# Designing a minibinder for a Uma2 family endonuclease

A tryptophan, its broad ring able both to cradle greasy side chains and to donate a hydrogen bond, stands out on one strand of our target, a Uma2 family endonuclease from Jiangellaceae.

Target sequence: MVVVDMPAVELPASSRWWTFDDLLALPESDWRFEIVDGGLLMTPGPGLWHESVSDILRRRLWDALPSGLRILGPVTVDMDPTYLIPDLMVLPHDVVRRGGAKAMAADALIVIEIVSPASASVDRILKPAKYAEAGIPHFWRVEFQPELSLTAYALPEGTSSYTELGTWTAGQTAPIRAPFEVDIDVSELAPDR

Starting 63-residue minibinder: MKLYIFGLDDDEDEDEVQIYIPNVTIDEVIEILEAKGLVKNKKNMSKSEKIKKIIEAIEKVLQ

Predicted complex (target, then binder):
């Protein structure tokens, strides 16, 4: 981690700098833009491996979804003053039918981040903390380098921190039992399958 | 203002760099970048134009 220190500027109390409207006003870019506590988070756009893993996982979950649920992504989750864009989200069909440019945190049943390699500690620590604080019941993290893995988390009732349910790698099957039942063969997420 | 850069590693693929700009006003970021010679501040810029200049300045710093 490298920190570029710039002179501090006194901040107005309770002022908000980056908003959802700012995201809508952004120019076309190879960067993905998110907002964390009013600050701007810039992430390189996803590569082909990331997109492939996302497509495979989407199809697997689509086949297993109970009636009334949908899987979408990427979709902005409104957790004002934080606005994150999980790669995939499971949410009620009724919410999808209403439309709109973003989902509220209360709508999300599962948020899924597909993490590209190399030192994305913000994605591994900060984003899960924000999702849990917002009350999202399930969070999954998929990593594909150096090794393909799926880690599932659940938010215990009345808490604000996720509990890890398990981590599964290629050759293993993730036995997901909530919010619905699905067995995910982790090897099948690989792009060269 | 601290600009946080994650993922810089001489031994790794550098395409996974993440950048965090802390919670400061857009105008304050522009002023700071202008003082460092990274942005030319123009009167009456739209919010979108200001954001574009901030992104361009950050990309220049990363080069």
């Amino acid at each position: 981690m490298v920190v570029v220190d710039m002179p501090a500027v006194e901040l107005p109390a309770s002022s908000r700098w980056w908003t959802f409207d700012d995201l809508l006003a952004l120019p076309e870019s190879d960067w993905r833009f998110e907002i964390v506590d009013g600050g701007l988070l810039m992430t390189p756009g996803p590569g082909l491996w990331h997109e492939s893993v996302s497509d495979i996982l989407r199809r697997r979950l689509w086949d297993a979804l109970p009636s009334g649920l949908r899987i979408l992504g990427p979709v902005t989750v409104d957790m004002d003053p934080t606005y994150l864009i999980p790669d995939l989200m499971v949410l009620p069909h009724d919410v999808v039918r209403r439309g709109g440019a973003k989902a509220m945190a209360a709508d999300a049943l599962i948020v899924i981040e597909i993490v590209s390699p190399a030192s994305a500690s913000v994605d591994r620590i900060l984003k899960p903390a924000k999702y849990a604080e917002a009350g999202i019941p399930h969070f999954w993290r998929v990593e594909f380098q150096p090794e393909l893995s799926l880690t599932a988390y659940a938010l215990p009732e009345g808490t604000s921190s996720y509990t890890e349910l398990g981590t599964w790698t290629a050759g293993q099957t993730a036995p997901i039992r909530a919010p619905f039942e699905v067995d995910i063969d982790v090897s099948e997420l690989a792009p060269d399958r | 203002m601290k600009l946080y850069i994650f993922g810089l590693d001489d031994d790794e693929d550098e395409d996974e760099v993440q950048i965090y700009i802390p919670n400061v006003t857009i105008d304050e970021v522009i002023e700071i970048l202008e003082a460092k010679g990274l942005v030319k501040n123009k009167k009456n810029m739209s919010k979108s134009e200001k954001i574009k200049k901030i992104i361009e300045a950050i990309e220049k710093v990363l080069q």

All structures here are computed, and every effect comes from comparing modelled interfaces, with nothing measured. Each trial makes replacements in the binder and is judged against the current lead, initially the starting design, which has no reliable placement on the target.

## Trial 1

What does K2A do in the binder's first strand?

Result: Predicted binding is about the same, so the starting design stays. With the long, charged lysine gone, A2 only grazes target M6.

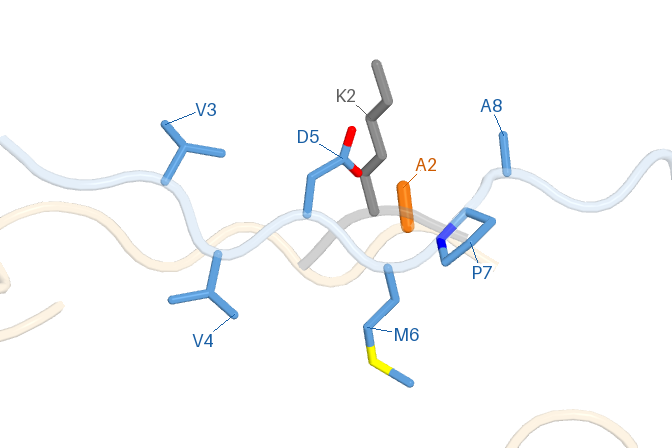
K2A near target D5 and M6, with the old side chain gray, the new one orange and target residues blue. In every panel, a dashed line is a polar contact in that particular model; the text goes by what most predictions agree on, which may be fewer bonds.

## Trial 2

How does Q18L fare in the second strand?

Result: The variant is expected to bind much as before and is set aside. Trading a polar amide for a hydrophobic side chain leaves the placement unresolved.

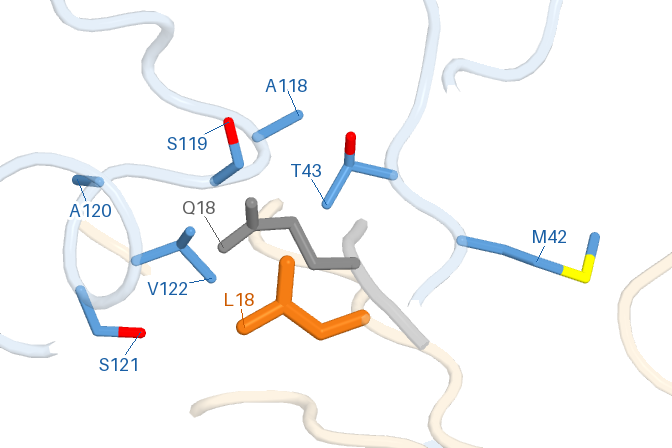
Q18L beside target T43, S119 and V122.

## Trial 3

What about Y20W in the second strand, N23Q in the following loop and I32L in the first helix?

Result: Predicted binding is weaker, and all three are dropped. Neither design docks convincingly, so contacts cannot explain the difference.

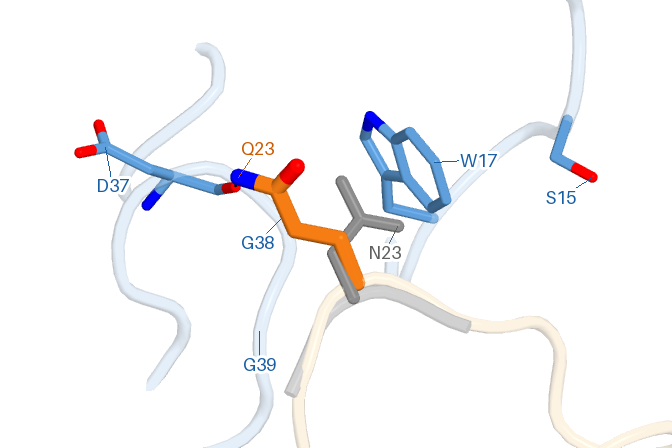
N23Q near target W17, D37 and G38.

## Trial 4

What happens with L3I and I19V in the strands, plus I51G in the second helix?

Result: This is expected to be a stronger binder, and it becomes the current lead. A defined pose emerges, with binder V19 lying against target M42 and hydrogen bonding to it backbone to backbone, as paired strands do. Binder I3 brushes target V2, V3 and V4, while G51 lightly meets target L26 and P27. Isoleucine and valine both suit strands, and glycine may make room, but the credit belongs to the set.

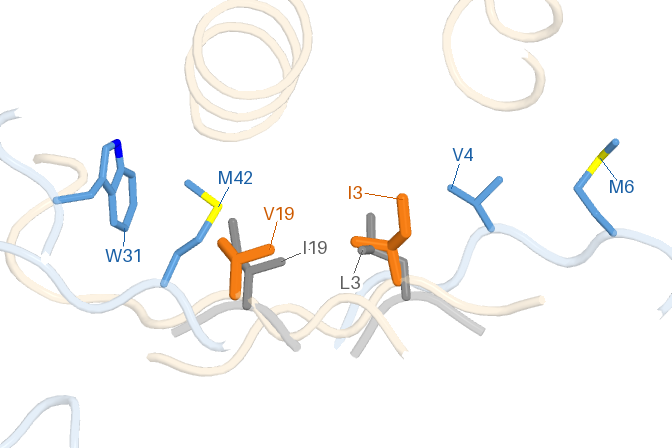
I19V and L3I with target V4, M6, W31 and M42.

## Trial 5

How do E14Y in a loop, I21V in the second strand and E59P in the second helix work together?

Result: Predicted binding weakens, the pose becomes uncertain, and the current lead stays. Binder E14 had only skimmed target W31 and P44, but I21 paired with target L40, and E59 hydrogen bonded to W31. Proline cannot reproduce that side-chain bond and disrupts helices, making it a plausible culprit.

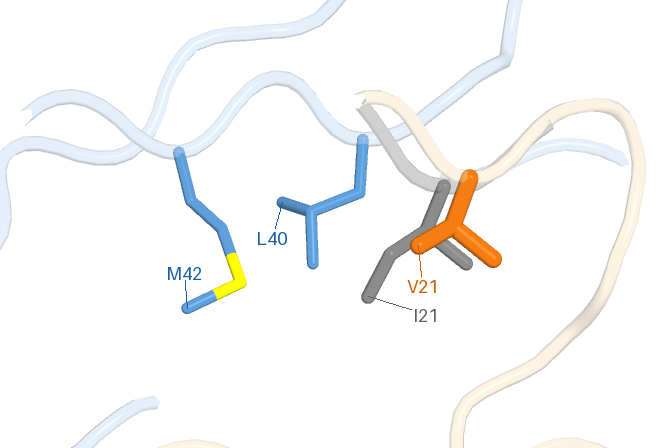
I21V beside target L40 and M42.

## Trial 6

What follows from S48W in the second helix?

Result: Little changes in predicted binding, so serine stays. The large ring rests on target P27, which serine hardly reached, but binder K47 loses contact with target D22. The gain and loss may cancel.

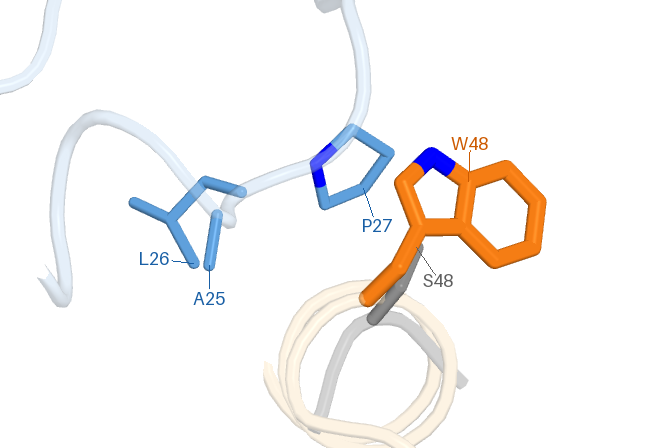
S48W near target A25, L26 and P27.

## Trial 7

What comes of Q18N in the second strand with T25S in the loop beyond it?

Result: Predicted binding is stronger, and both join the current lead. The shorter N18 gives up glutamine's hydrogen bond to target T43 and contact with V122, bonding instead to the backbone of A118. Where binder T25 leaned on target S15, S25 sits against R16 and forms a backbone hydrogen bond with it. Binder F6 also reaches target L41. Losing threonine's methyl group may let the loop settle closer.

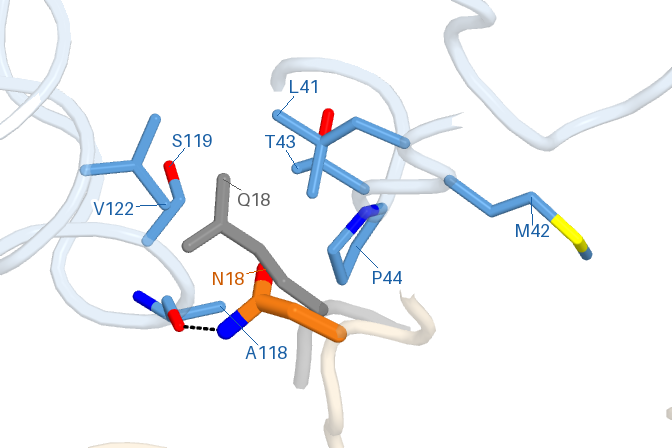
Q18N among target T43, A118, S119 and V122.

## Trial 8

What is the effect of N23I and S25Q in that loop, with K52Y in the second helix?

Result: A much weaker binder is expected, and none is kept. No dependable pose remains to preserve the contacts of binder N23 with target W17 and G38, S25 with R16, or K52 with P27. Glutamine may crowd position 25, though either companion could be responsible.

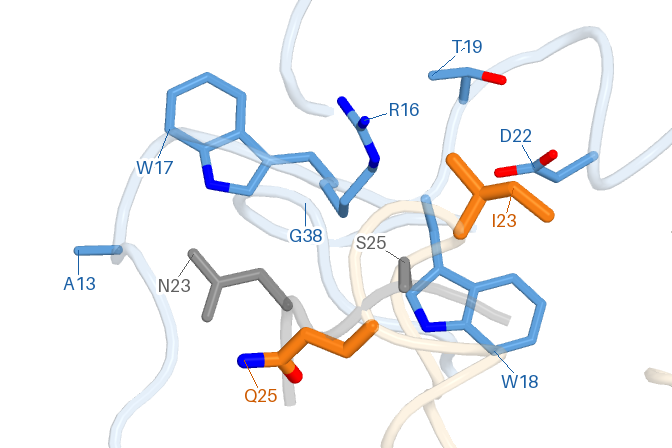
N23I and S25Q overlaid on the earlier design's pose, near target R16, W17 and G38.

## Trial 9

What does E28A do in the first helix?

Result: Predicted binding holds about level, and the current lead stands. Alanine touches target L11 just as glutamate did, suggesting that this contact needs no charge. Binder F6 slips away from target L41.

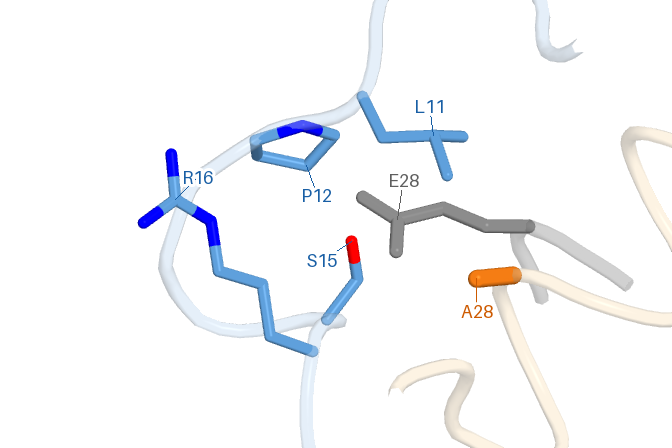
E28A beside target L11 and S15.

## Trial 10

How does the binder respond to I5D, V19W and I21W in its strands?

Result: Predicted binding falls sharply, with no trustworthy pose, and the set is discarded. Binder I5, V19 and I21 had paired their backbones with target V2, M42 and L40, respectively. Aspartate is a poor strand former, and two tryptophans probably overfill space that suited smaller side chains.

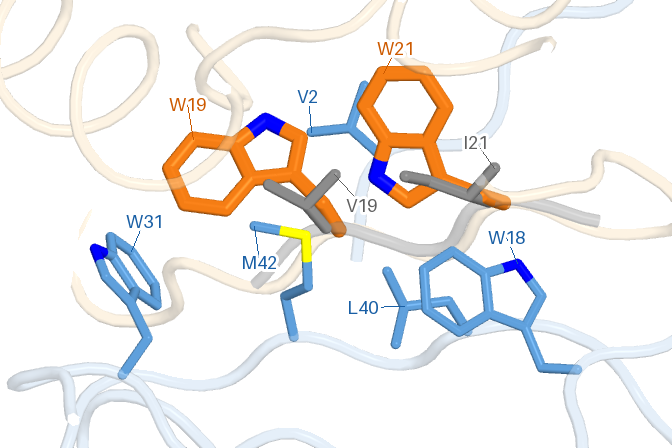
V19W and I21W with target W31, L40 and M42.

## Trial 11

What if N18Q and S25T restore the original residues, alongside N23A in the loop?

Result: The variant is expected to be a weaker binder and is left behind. Binder Q18 regains its bond to target T43 and touches more of the surface, while A23 keeps asparagine's neighbours. However, T25 loses the backbone bond to target R16, and binder F6 leaves target L41. The lost bond is a reasonable suspect, though untested alone.

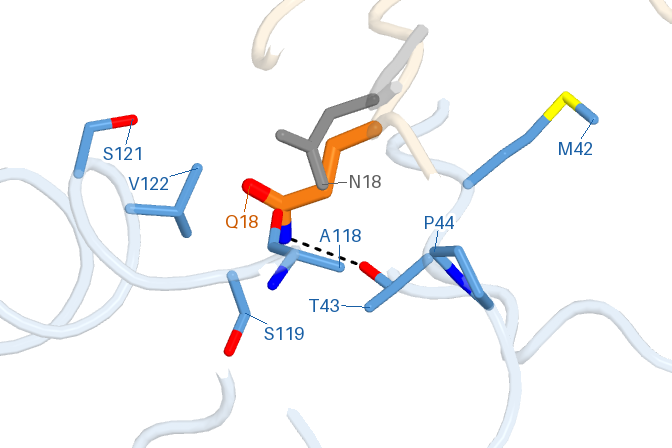
N18Q near target T43, A118, S119 and V122.

## Trial 12

How does L8P fare in the loop after the first strand?

Result: No real shift in binding is predicted, so leucine remains. The contact moves from target P117 to A118, and binder F6 parts from target L41. This loop apparently tolerates a rigid proline.

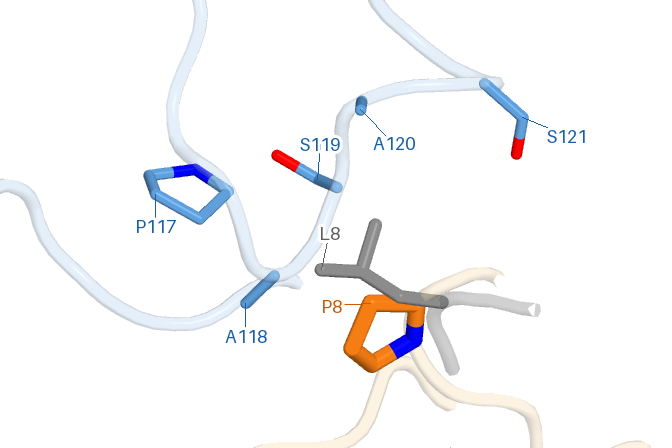
L8P beside target P117 and A118.

## Trial 13

What do I5V and I21E do in the strands?

Result: Predicted binding is far weaker, and neither is retained. The binder no longer docks reliably, leaving the pairings with target V2 and L40 in doubt. Valine is a mild change, so placing a charge beside hydrophobic L40 seems the likelier cause.

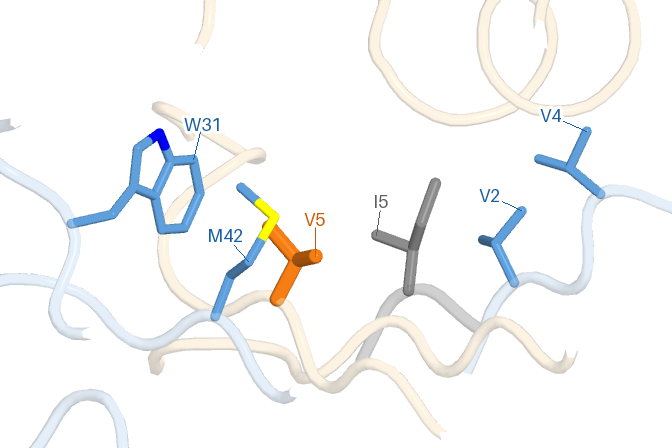
I5V overlaid on the earlier design's pose, near target V2 and V4.

## Trial 14

What about N18S in the second strand with I55W in the second helix?

Result: This pair is expected to make a far weaker binder and is dropped. The pose is unresolved. Serine may be too short to replace binder N18's bond to target A118, and tryptophan may not fit where binder I55 nestled against target F33 and M42.

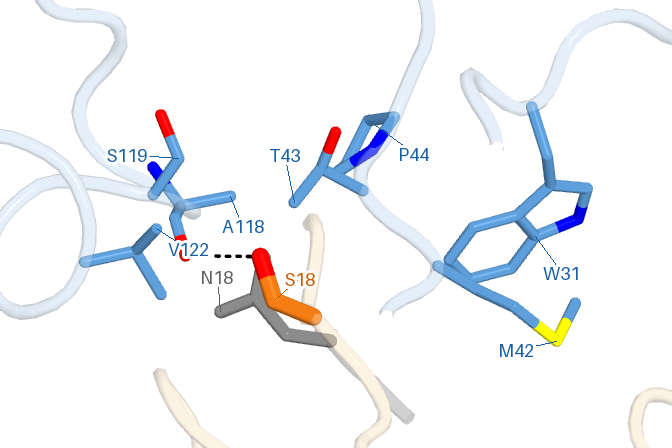
N18S near target T43, A118 and S119.

## Trial 15

What happens when F6Y and I21Y put a tyrosine in each strand?

Result: Predicted binding drops steeply, and the current lead stays. No clear placement survives. Binder F6 had lain against target M1, L41 and V122, greasy neighbours that may suit a hydroxyl poorly, while Y21 may be too bulky beside target L40.

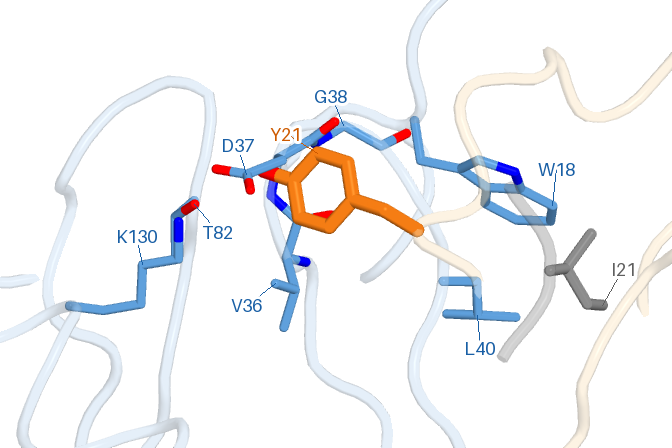
I21Y overlaid on the earlier design's pose, near target W18, V36 and L40.

## Trial 16

How do I3E in the first strand, L8M in the next loop and I54N in the second helix fare?

Result: Much weaker binding is predicted, without a settled pose, so all are discarded. Binder I3 had paired with target V4 and rested on M6, a poor setting for a charge. L8 met target P117, and I54 scarcely reached target W18, so asparagine there might instead disturb the binder's own core.

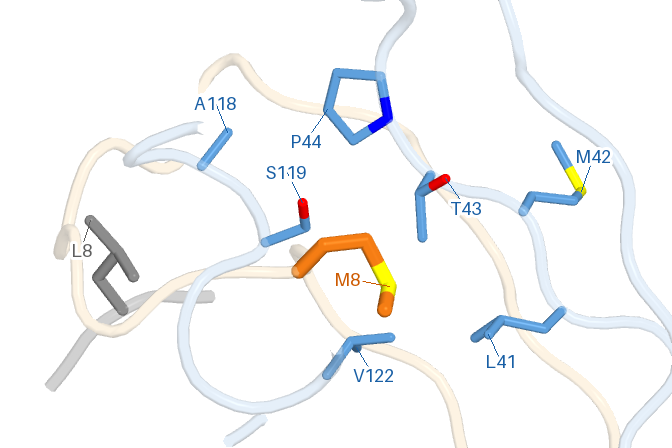
L8M overlaid on the earlier design's pose, near target T43, A118 and S119.

## Trial 17

What does I26F do in the first helix?

Result: The variant is expected to be a much stronger binder and becomes the current lead. Phenylalanine has the same target neighbours as isoleucine, W18 and D22, but its flat ring may fit the tryptophan better. Elsewhere, binder K2 gains a salt bridge to target D5, Y4 meets target M1, and Y20 meets target V36. Binder I21 loses side-chain contact with target L40, and N23 leaves target W17 and G38. This single replacement seems to reseat the wider interface.

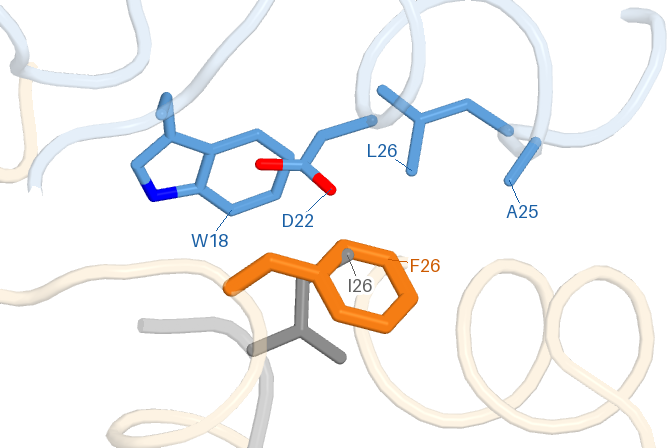
I26F beside target W18, D22, A25 and L26.

## Trial 18

What does N18Q do on its own in the second strand?

Result: Predicted binding is essentially unchanged, so asparagine stays. Glutamine trades the hydrogen bond to target A118 for one to T43. Binder I5 gains contact with target V2, while F6 loses target V122. Either amide serves, which suggests that serine at 25 mattered more in trial 7, although the surrounding design has since changed.

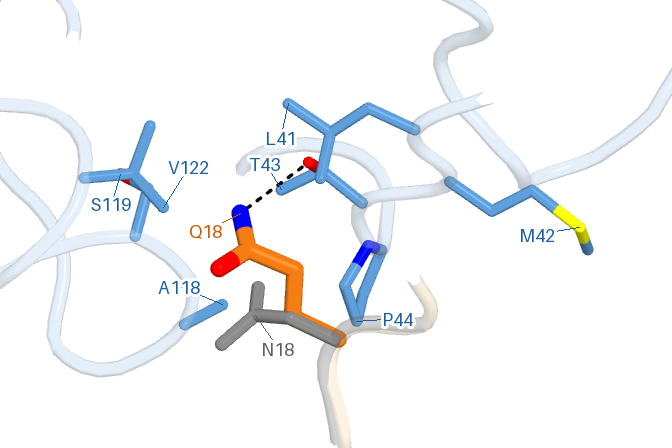
N18Q with target L41, T43, A118 and V122.

## What this target wants

The best design comes from trial 17 and carries L3I, Q18N, I19V, T25S, I26F and I51G. It has a confidently modelled interface and is expected to be a far stronger binder than the start.

Final sequence: MKIYIFGLDDDEDEDEVNVYIPNVSFDEVIEILEAKGLVKNKKNMSKSEKGKKIIEAIEKVLQ

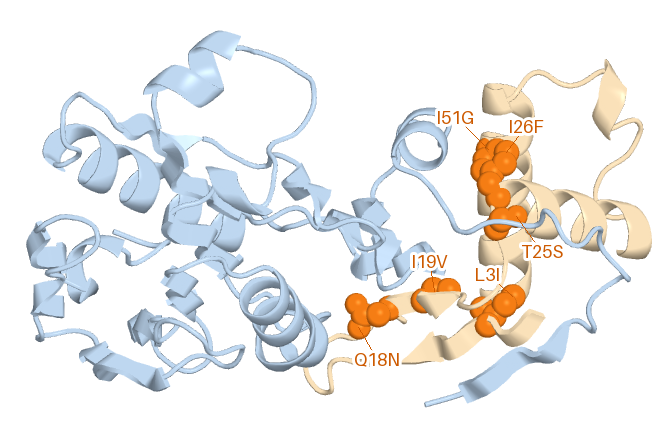
The final complex, with the target pale blue, the binder pale orange and side chains that differ from the start as orange spheres.

The predictions favor two stretches of backbone pairing: binder M1, I3 and I5 along target M6, V4 and V2, and binder V19 and I21 along target M42 and L40. Branched hydrophobic side chains suit positions 3, 5, 19 and 21, with an amide at 18 to hydrogen bond near target T43 and A118.

Around these strands, the models favor a small serine at binder position 25 against target R16 and, most clearly, phenylalanine at 26 against target W18. In the second helix, binder I55 covers target F33 and M42, E59 hydrogen bonds to target W31, and G51 adds no bulk. Binder K2 and K47 complement target D5 and D22, though neither salt bridge is shown to be essential.

The predictions disfavor charges or large rings at the branched strand positions, bulk at 25 or 55, and proline at 59. Those warnings come from combined replacements, so each remains an inference.